The surface that this binder covers is a shallow, mostly greasy face on a bacterial AAA family ATPase, built from helices and the edge of a strand, with polar and charged side chains scattered around it. The protein shown may be one domain of a longer chain. The binder is a 65-residue miniprotein: an opening loop followed by three helices. Everything said here about structure and binding is computed, and none of it has been measured.

Target sequence: MFYHLETIEEFDFSFQPNLKDKEVIRLGSLDFIEQKTNVIFLGPPGVGKTHLSIGLGIKTCMAKYRVVFTSAQRLIEELMLSQRDGSLMERLMAYSRLHLLIIDELGYMPITREQANLLFQLISIRYKKGSIILTSNYNFGEWGRIFEDNVVASAIIDRLVHHARIFYISGSSYIEYSYRVFEFRSSRVL
Starting binder sequence: FDDNFVLGMDTPEQAALDYQAITNPEYGEIYRQIRREARRRGEKLTPAEFHAEFKRRVEEYEARR

In the starting model, the binder's loop does much of the work. Its Phe1 sits among target residues Val68, Arg91, Ala94, Tyr95 and Leu98, and its Asn4 hydrogen-bonds to target Thr70, Glu78 and Tyr95. The backbones of binder Phe5 and Leu7 pair with those of target Phe69 and Val67. Helix 1 then crosses the face, with Tyr19 and Ile22 turned toward target Ile54. Helix 2 contributes little beyond Arg32, which lies near target Arg74, and helix 3 stays mostly at the margin. This design is the running best at the outset.

The first mutant carries one substitution, Pro12Leu, at the start of helix 1. Predicted binding by the Pro12Leu variant trails that of the running best, which stays in place. Pro12 rests against target Ile8, while the model finds no dependable position for Leu12. Both side chains are nonpolar, so the contacts alone do not explain the loss.

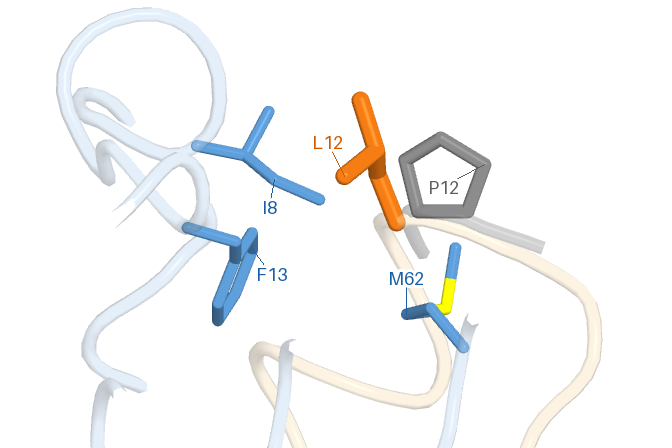
Close-up of Pro12Leu, with the old side chain in gray, the new one in orange and target residues Ile8, Phe13 and Met62 in blue. Dashes in these pictures mark polar contacts in a single prediction; some don't hold up in repeat predictions, and the text doesn't count them.

The next mutant changes the neighboring helix 1 residue, Glu13Tyr. Introduced into this binder, Glu13Tyr is a predicted setback for binding, and the running best is kept. Glu13 only grazes target Ile8, and the placement of Tyr13 is uncertain. So slight a starting contact gives no clear reason for the result.

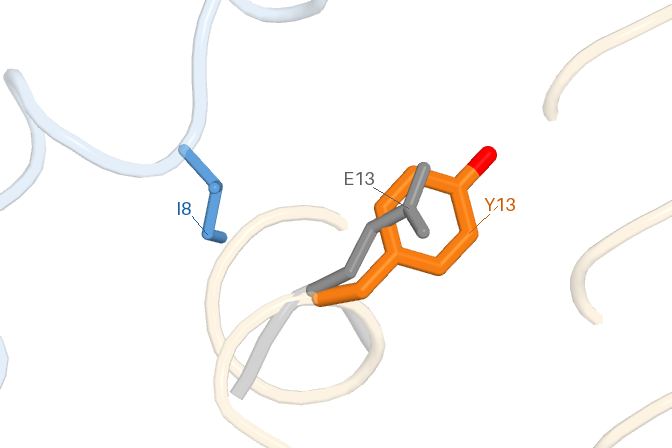
Close-up of Glu13Tyr laid onto the earlier design's pose, with target residue Ile8.

Attention moves to the loop with Leu7Phe. Per the model, binding after Leu7Phe moves upward relative to the running best, and the mutant takes its place. Leu7 packs against target Gly57, Cys61 and Val67. Phe7 keeps all three, adds Ile58 and Phe69, and retains the backbone pairing with Val67. The likely reason is that the larger aromatic side chain covers more of this greasy patch. Nearby, binder Ala15 gains contact with target Ile58, while Met9 loses its contact there and Gln20 lets go of target Leu5.

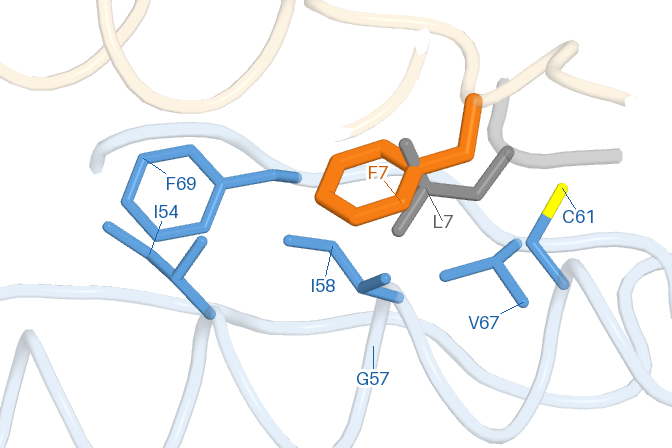
Close-up of Leu7Phe, with target residues Ile54, Gly57, Ile58, Cys61, Val67 and Phe69.

A double mutant follows, pairing Ile22Asn in helix 1 with Lys55Leu in helix 3. Judged against the running best, the pair confers much diminished predicted binding, and it is not carried forward. Ile22 packs on target Ile54 and Phe69, whereas Lys55 has no steady target contact. Neither new side chain is placed with confidence. A polar asparagine probably suits the greasy spot at position 22 poorly, though the two substitutions are not separated here.

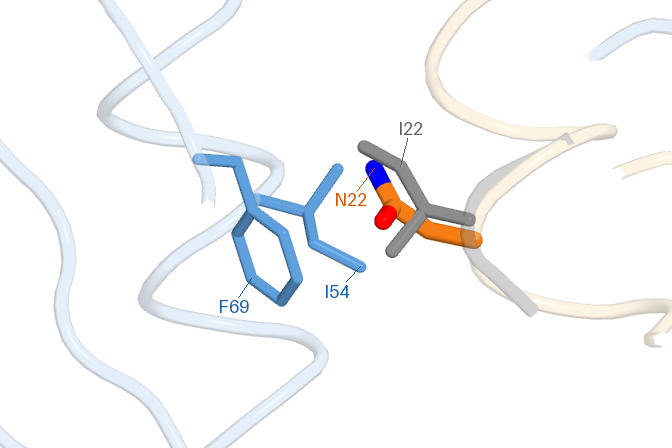
Close-up of Ile22Asn laid onto the earlier design's pose, with target residues Ile54 and Phe69.

The next substitution is Thr23Leu, one residue further along helix 1. The model evaluates this mutant as binding more weakly than the running best, which remains unchanged. Thr23 makes only a glancing approach to target Ile54, and Leu23 packs on it properly. The local contact therefore improves while the predicted binding falls, and nothing in the contacts accounts for the mismatch.

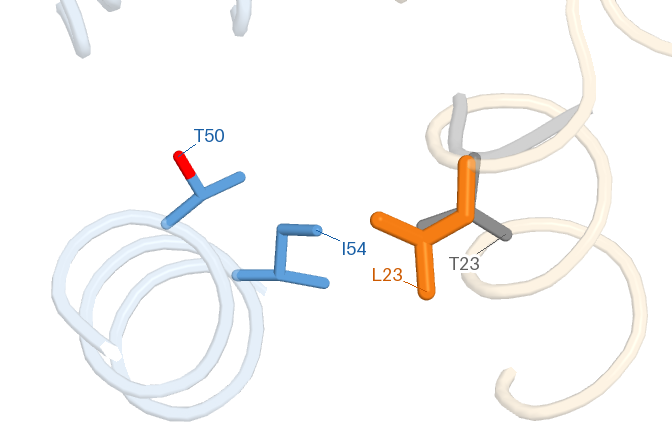
Close-up of Thr23Leu, with target residues Thr50 and Ile54.

Position 7 is revisited with Phe7Thr. Following Phe7Thr, the modelled complex shows severely impaired binding, and Phe7 stays. The phenylalanine touches target Gly57, Ile58, Cys61, Val67 and Phe69, but the model cannot settle Thr7 against them. Threonine is smaller and carries a hydroxyl group, so it probably fills this greasy patch poorly.

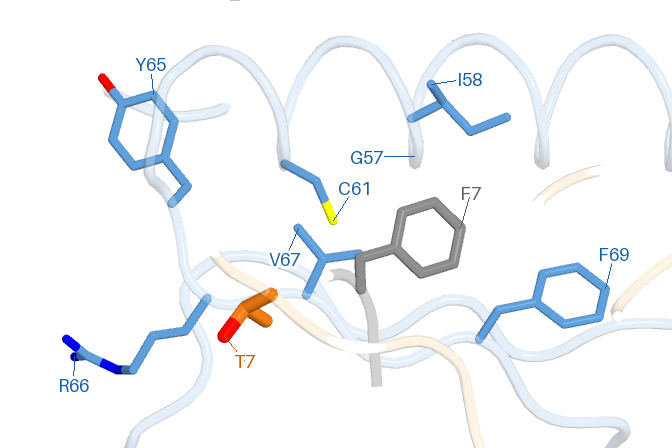
Close-up of Phe7Thr, with target residues Gly57, Ile58, Cys61, Tyr65, Arg66, Val67 and Phe69.

Next comes Tyr19Gln, in the middle of helix 1. Predicted binding by the Tyr19Gln variant trails that of the running best, so the tyrosine is retained. Tyr19 packs on target His51 and Ile54 and hydrogen-bonds to His51. Gln19 still packs on Ile54 but loses both interactions with His51. That loss is a plausible reason for the weaker prediction in this version of the binder.

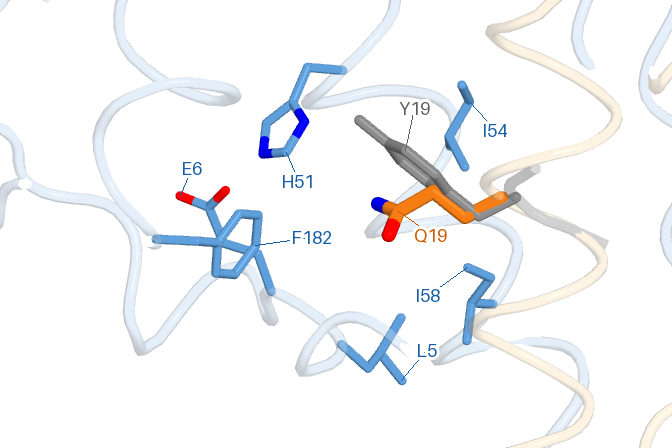
Close-up of Tyr19Gln, with target residues Leu5, Glu6, His51, Ile54, Ile58 and Phe182.

A triple mutant combines Phe1Lys in the loop, Glu13Lys in helix 1 and Arg32Leu in helix 2. Introduced together into this binder, the three are a large predicted setback for binding, and none is kept. Phe1 packs on target Val68, Arg91, Ala94, Tyr95 and Leu98, and its backbone hydrogen-bonds to Glu78. Glu13 has no steady contact, and Arg32 packs on target Arg74 despite the like charges. All three replacements lack a reliable pose. A charged lysine at position 1 probably fits poorly among those nonpolar side chains and close to Arg91, but the mutant cannot show how much each substitution costs.

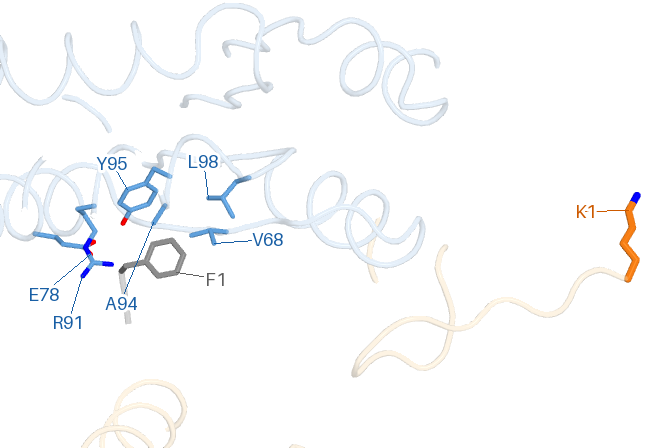
Close-up of Phe1Lys laid onto the earlier design's pose, with target residues Val68, Glu78, Arg91, Ala94, Tyr95 and Leu98.

Another mutant tests a larger aromatic residue in the loop, Phe7Trp. Per the model, binding after Phe7Trp moves sharply downward relative to the running best, and Phe7 is retained. The phenylalanine's contacts with target Gly57, Ile58, Cys61, Val67 and Phe69 are not replaced by any confident arrangement of Trp7. Since tryptophan is also aromatic and nonpolar, its extra bulk is the likeliest difficulty.

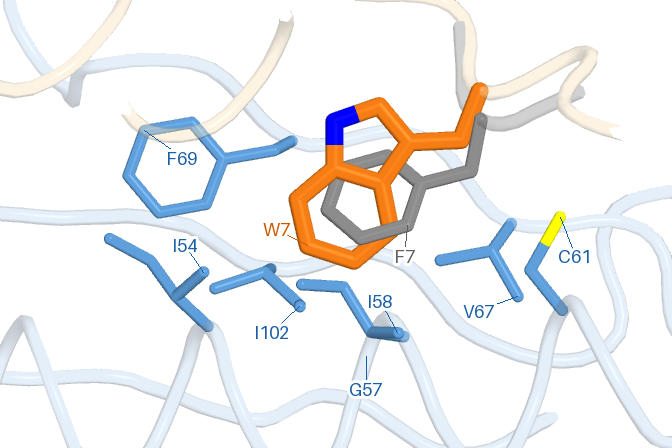
Close-up of Phe7Trp, with target residues Ile54, Gly57, Ile58, Cys61, Val67, Phe69 and Ile102.

Two glutamines come next, Phe7Gln in the loop and Ile22Gln in helix 1. Judged against the running best, the pair confers much diminished predicted binding, and both original residues remain. Phe7 covers the patch around target Ile58 and Cys61, while Ile22 packs on Ile54 and Phe69. Neither glutamine has a trustworthy placement. Putting polar side chains at two greasy contacts probably hurts, although their separate shares are unknown.

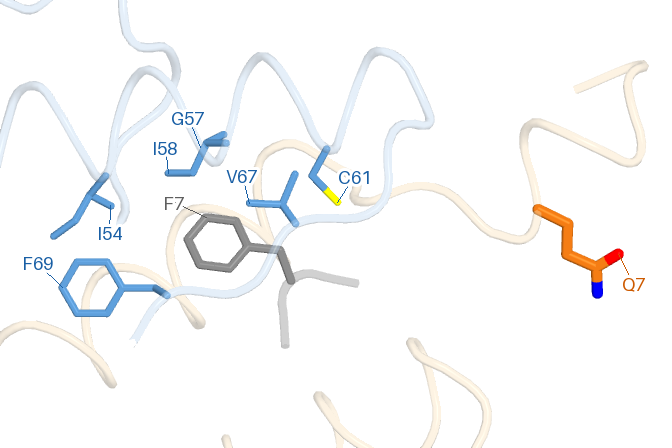
Close-up of Phe7Gln laid onto the earlier design's pose, with target residues Ile54, Gly57, Ile58, Cys61, Val67 and Phe69.

Three substitutions arrive together in the next mutant: Ala15Ile and Gln20Phe in helix 1, and Lys55Thr in helix 3. The model evaluates this binder as binding far more weakly than the running best, and all three are dropped. Ala15 packs on target Ile58, Gln20 lies loosely near Phe2 and His4, and Lys55 makes no steady contact. None of the new side chains can be placed reliably. Added bulk at positions 15 and 20 may crowd the helix against the target, but the combination leaves the cause open.

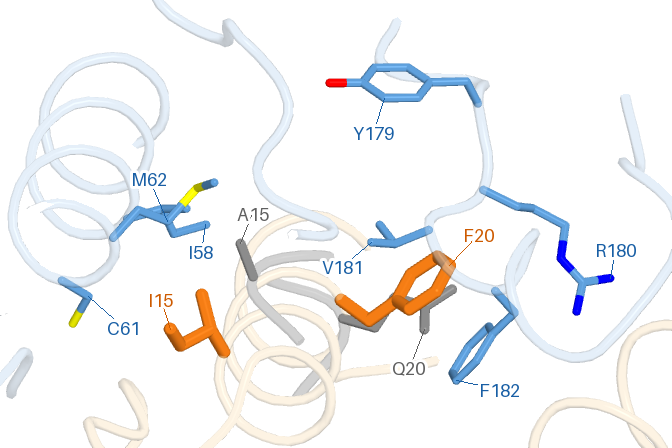
Close-up of Gln20Phe and Ala15Ile, with target residues Ile58, Cys61, Met62, Tyr179, Arg180, Val181 and Phe182.

Position 20 is then changed alone, by Gln20Ala. Following Gln20Ala, the modelled complex shows improved binding, and this mutant becomes the running best. Gln20 has only loose contact with target Phe2 and His4, and Ala20 has only loose contact with Tyr3. The substitution swaps one faint interaction for another, so the contacts do not explain the gain.

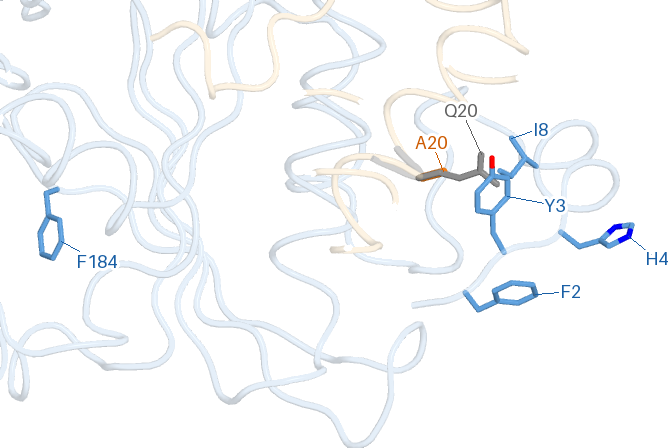
Close-up of Gln20Ala, with target residues Phe2, Tyr3, His4, Ile8 and Phe184.

The next mutant alters two helix 1 residues, Leu17Ile and Tyr19Met. Predicted binding by this variant trails that of the running best by a wide margin, and neither substitution is kept. Leu17 lies lightly against target Tyr3. Tyr19 packs on His51 and Ile54 and hydrogen-bonds to His51. The model gives no firm pose for either replacement. Methionine lacks the tyrosine's hydroxyl group, so losing the hydrogen bond may contribute, but the effect of Leu17Ile cannot be separated.

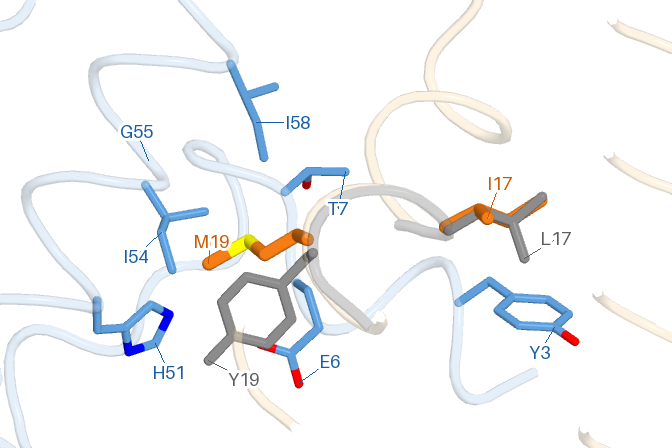
Close-up of Tyr19Met and Leu17Ile, with target residues Tyr3, Glu6, Thr7, His51, Ile54, Gly55 and Ile58.

Back in the loop, Gly8Trp replaces the smallest residue with the largest. Introduced into this binder, Gly8Trp is a large predicted setback for binding, and Gly8 stays. The glycine just brushes target Cys61, while Trp8 has no dependable position. Crowding is the likely reason, given the extreme change in size.

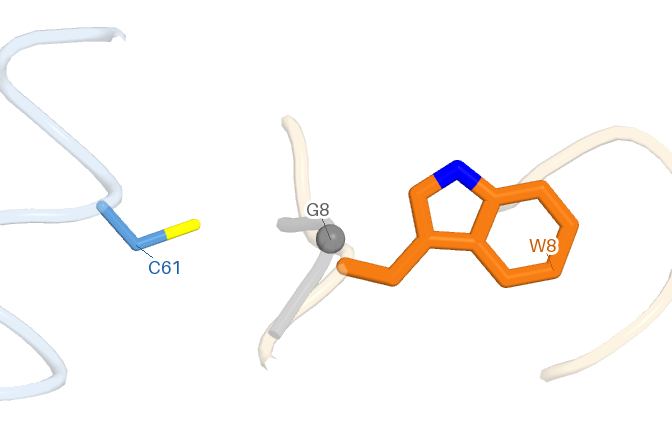
Close-up of Gly8Trp, with target residue Cys61.

A double mutant joins Asn4His in the loop with Tyr19Gln in helix 1. Per the model, binding after this pair moves upward relative to the running best, and both substitutions are carried forward. Asn4 packs on target Val68 and Thr70 and hydrogen-bonds to Thr70 and Tyr95. His4 keeps these interactions, adds packing on Arg74, Glu78 and Tyr95, and gains a hydrogen bond to Glu78. Gln19 gives up His51, keeps Ile54, and hydrogen-bonds through its side chain to the backbone of target Glu6. Phe1 also regains packing on Val68 and Leu98, and Met9 on Ile58.

Tyr19Gln alone lowers predicted binding in the earlier test, which makes His4 a reasonable candidate for the gain. However, Ala20 is now present as well, and Asn4His is never tested by itself, so the credit stays shared.

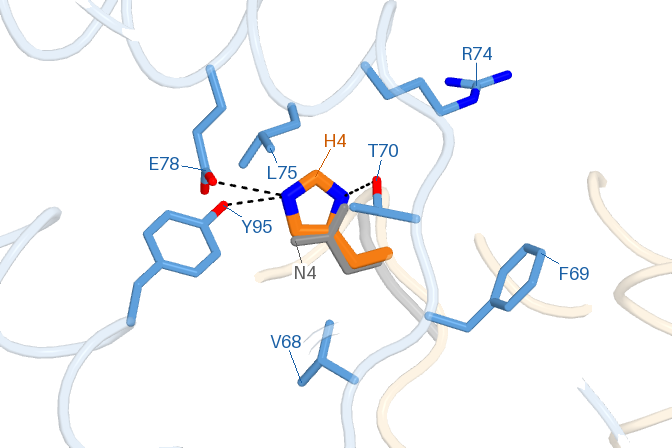
Close-up of Asn4His, with target residues Val68, Phe69, Thr70, Arg74, Leu75, Glu78 and Tyr95.

The loop's acidic residue is the next to change, by Asp10Met. Judged against the running best, Asp10Met confers much diminished predicted binding, and Asp10 remains. The aspartate forms a salt bridge with target Lys64, and Met10 finds no convincing pose. Methionine has no charge to pair with the lysine, which probably contributes to the loss.

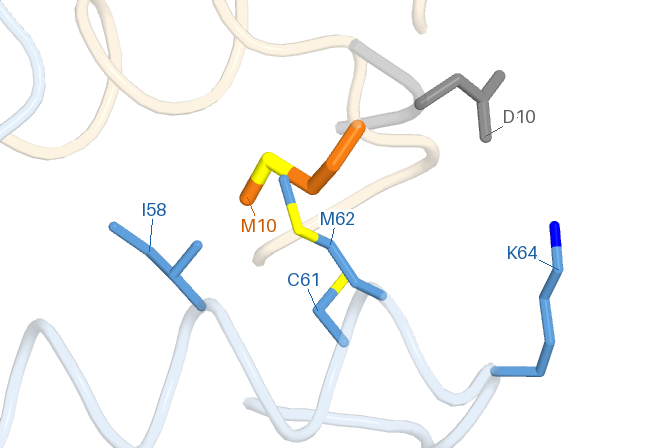
Close-up of Asp10Met, with target residues Ile58, Cys61, Met62 and Lys64.

Thr23Leu returns, now paired with Val58Ile in helix 3. The model evaluates this binder as binding more strongly than the running best, and it becomes the new one. Thr23 barely reaches target Ile54, whereas Leu23 packs on both His51 and Ile54. At position 58, contact shifts from target Tyr3 to Phe2. Leu23 probably gains from nonpolar contact on a face where Gln19 no longer engages His51. Even so, Thr23Leu alone fails in an earlier background, so this result does not show which substitution is responsible.

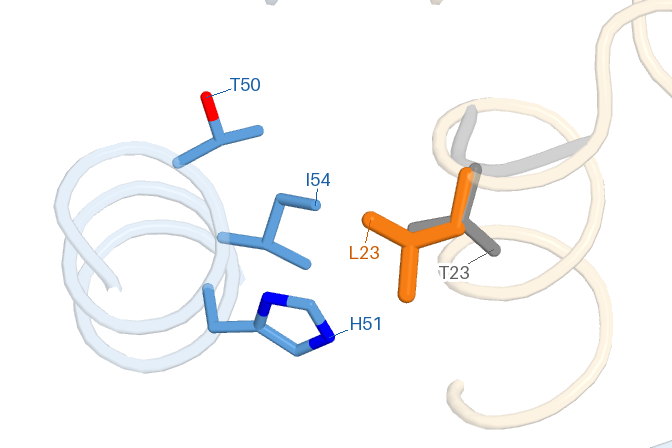
Close-up of Thr23Leu, with target residues Thr50, His51 and Ile54.

Another triple mutant combines Gly8Asp and Met9Phe in the loop with His51Tyr in helix 3. Following these substitutions, the modelled complex shows improved binding, and all three are carried forward. Asp8 stays as loosely placed near target Cys61 as Gly8 was. Phe9 packs on the same Ile58, Cys61 and Met62 as Met9. Binder residue 51 has no steady target contact before or after. Meanwhile, Asp10 loses its salt bridge with target Lys64, and Ala15 loses its packing on Ile58. The listed contacts therefore do not explain the gain, and no single substitution can claim it.

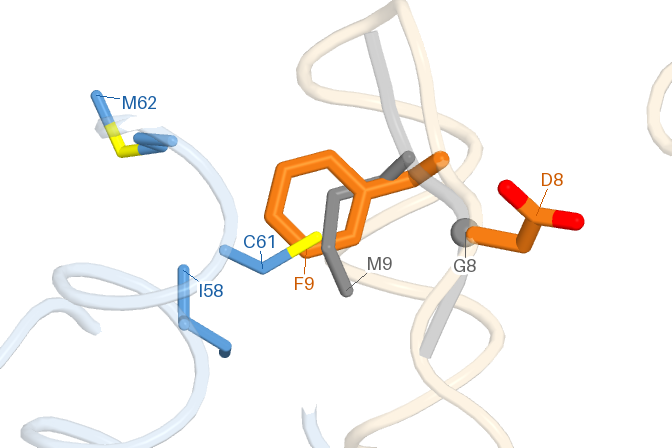
Close-up of Met9Phe and Gly8Asp, with target residues Ile58, Cys61 and Met62.

This last mutant is the overall best, and its predicted binding is far better than that of the starting design. It carries Asn4His, Leu7Phe, Gly8Asp, Met9Phe, Tyr19Gln, Gln20Ala, Thr23Leu, His51Tyr and Val58Ile.

Final binder sequence: FDDHFVFDFDTPEQAALDQAAILNPEYGEIYRQIRREARRRGEKLTPAEFYAEFKRRIEEYEARR

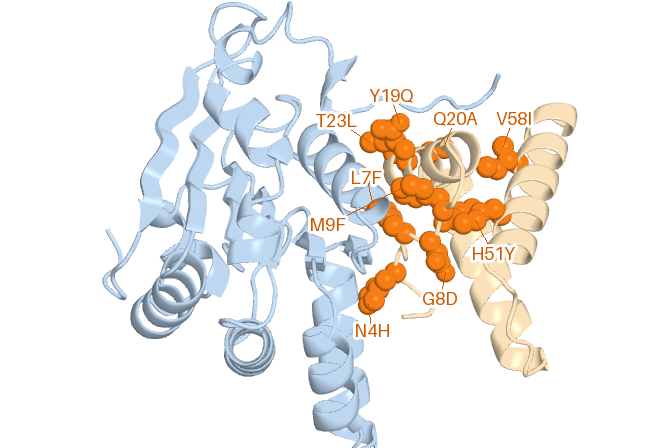
The whole final complex, with the target in pale blue, the binder in pale orange and the side chains that differ from the start shown as orange spheres.

For this target, the predictions favor a binder whose opening loop carries most of the interface. Position 7 gives the clearest lesson: phenylalanine suits the patch formed by target Gly57, Ile58, Cys61, Val67 and Phe69. Leucine is predicted to do less well there, threonine and tryptophan much worse, and glutamine fails in a pair. The position appears to want a nonpolar aromatic side chain, but not one of tryptophan's size.

Around it, the predictions favor keeping Phe1 on the nonpolar patch near target Val68, Ala94, Tyr95 and Leu98. They also favor histidine at position 4, where it can both pack and hydrogen-bond near Thr70, Glu78 and Tyr95. The evidence for each comes only from combined substitutions. Position 8 is best kept free of great bulk: tryptophan is strongly disfavored, while aspartate is accepted within a successful trio. Phe9 belongs to that same trio, so its own value is unproven. Asp10 should not be exchanged for methionine, yet its salt bridge with Lys64 is absent from the best model and does not look indispensable.

On helix 1, a nonpolar residue at position 22 looks sensible against target Ile54 and Phe69, since both polar replacements fail, though always in company. Alanine at position 20 is favored on its own. Positions 19 and 23 depend on their surroundings: Gln19 and Leu23 each lower predicted binding alone but appear in improved combinations later, so they are best tested alongside their partners. Pro12 and Glu13 are safest left as they are, because no replacement tried at either helps. Across the whole face, the predictions favor well-fitted nonpolar contacts with a few polar partners at the edge, and they warn against polar side chains in the greasy center or bulk where the loop has little room.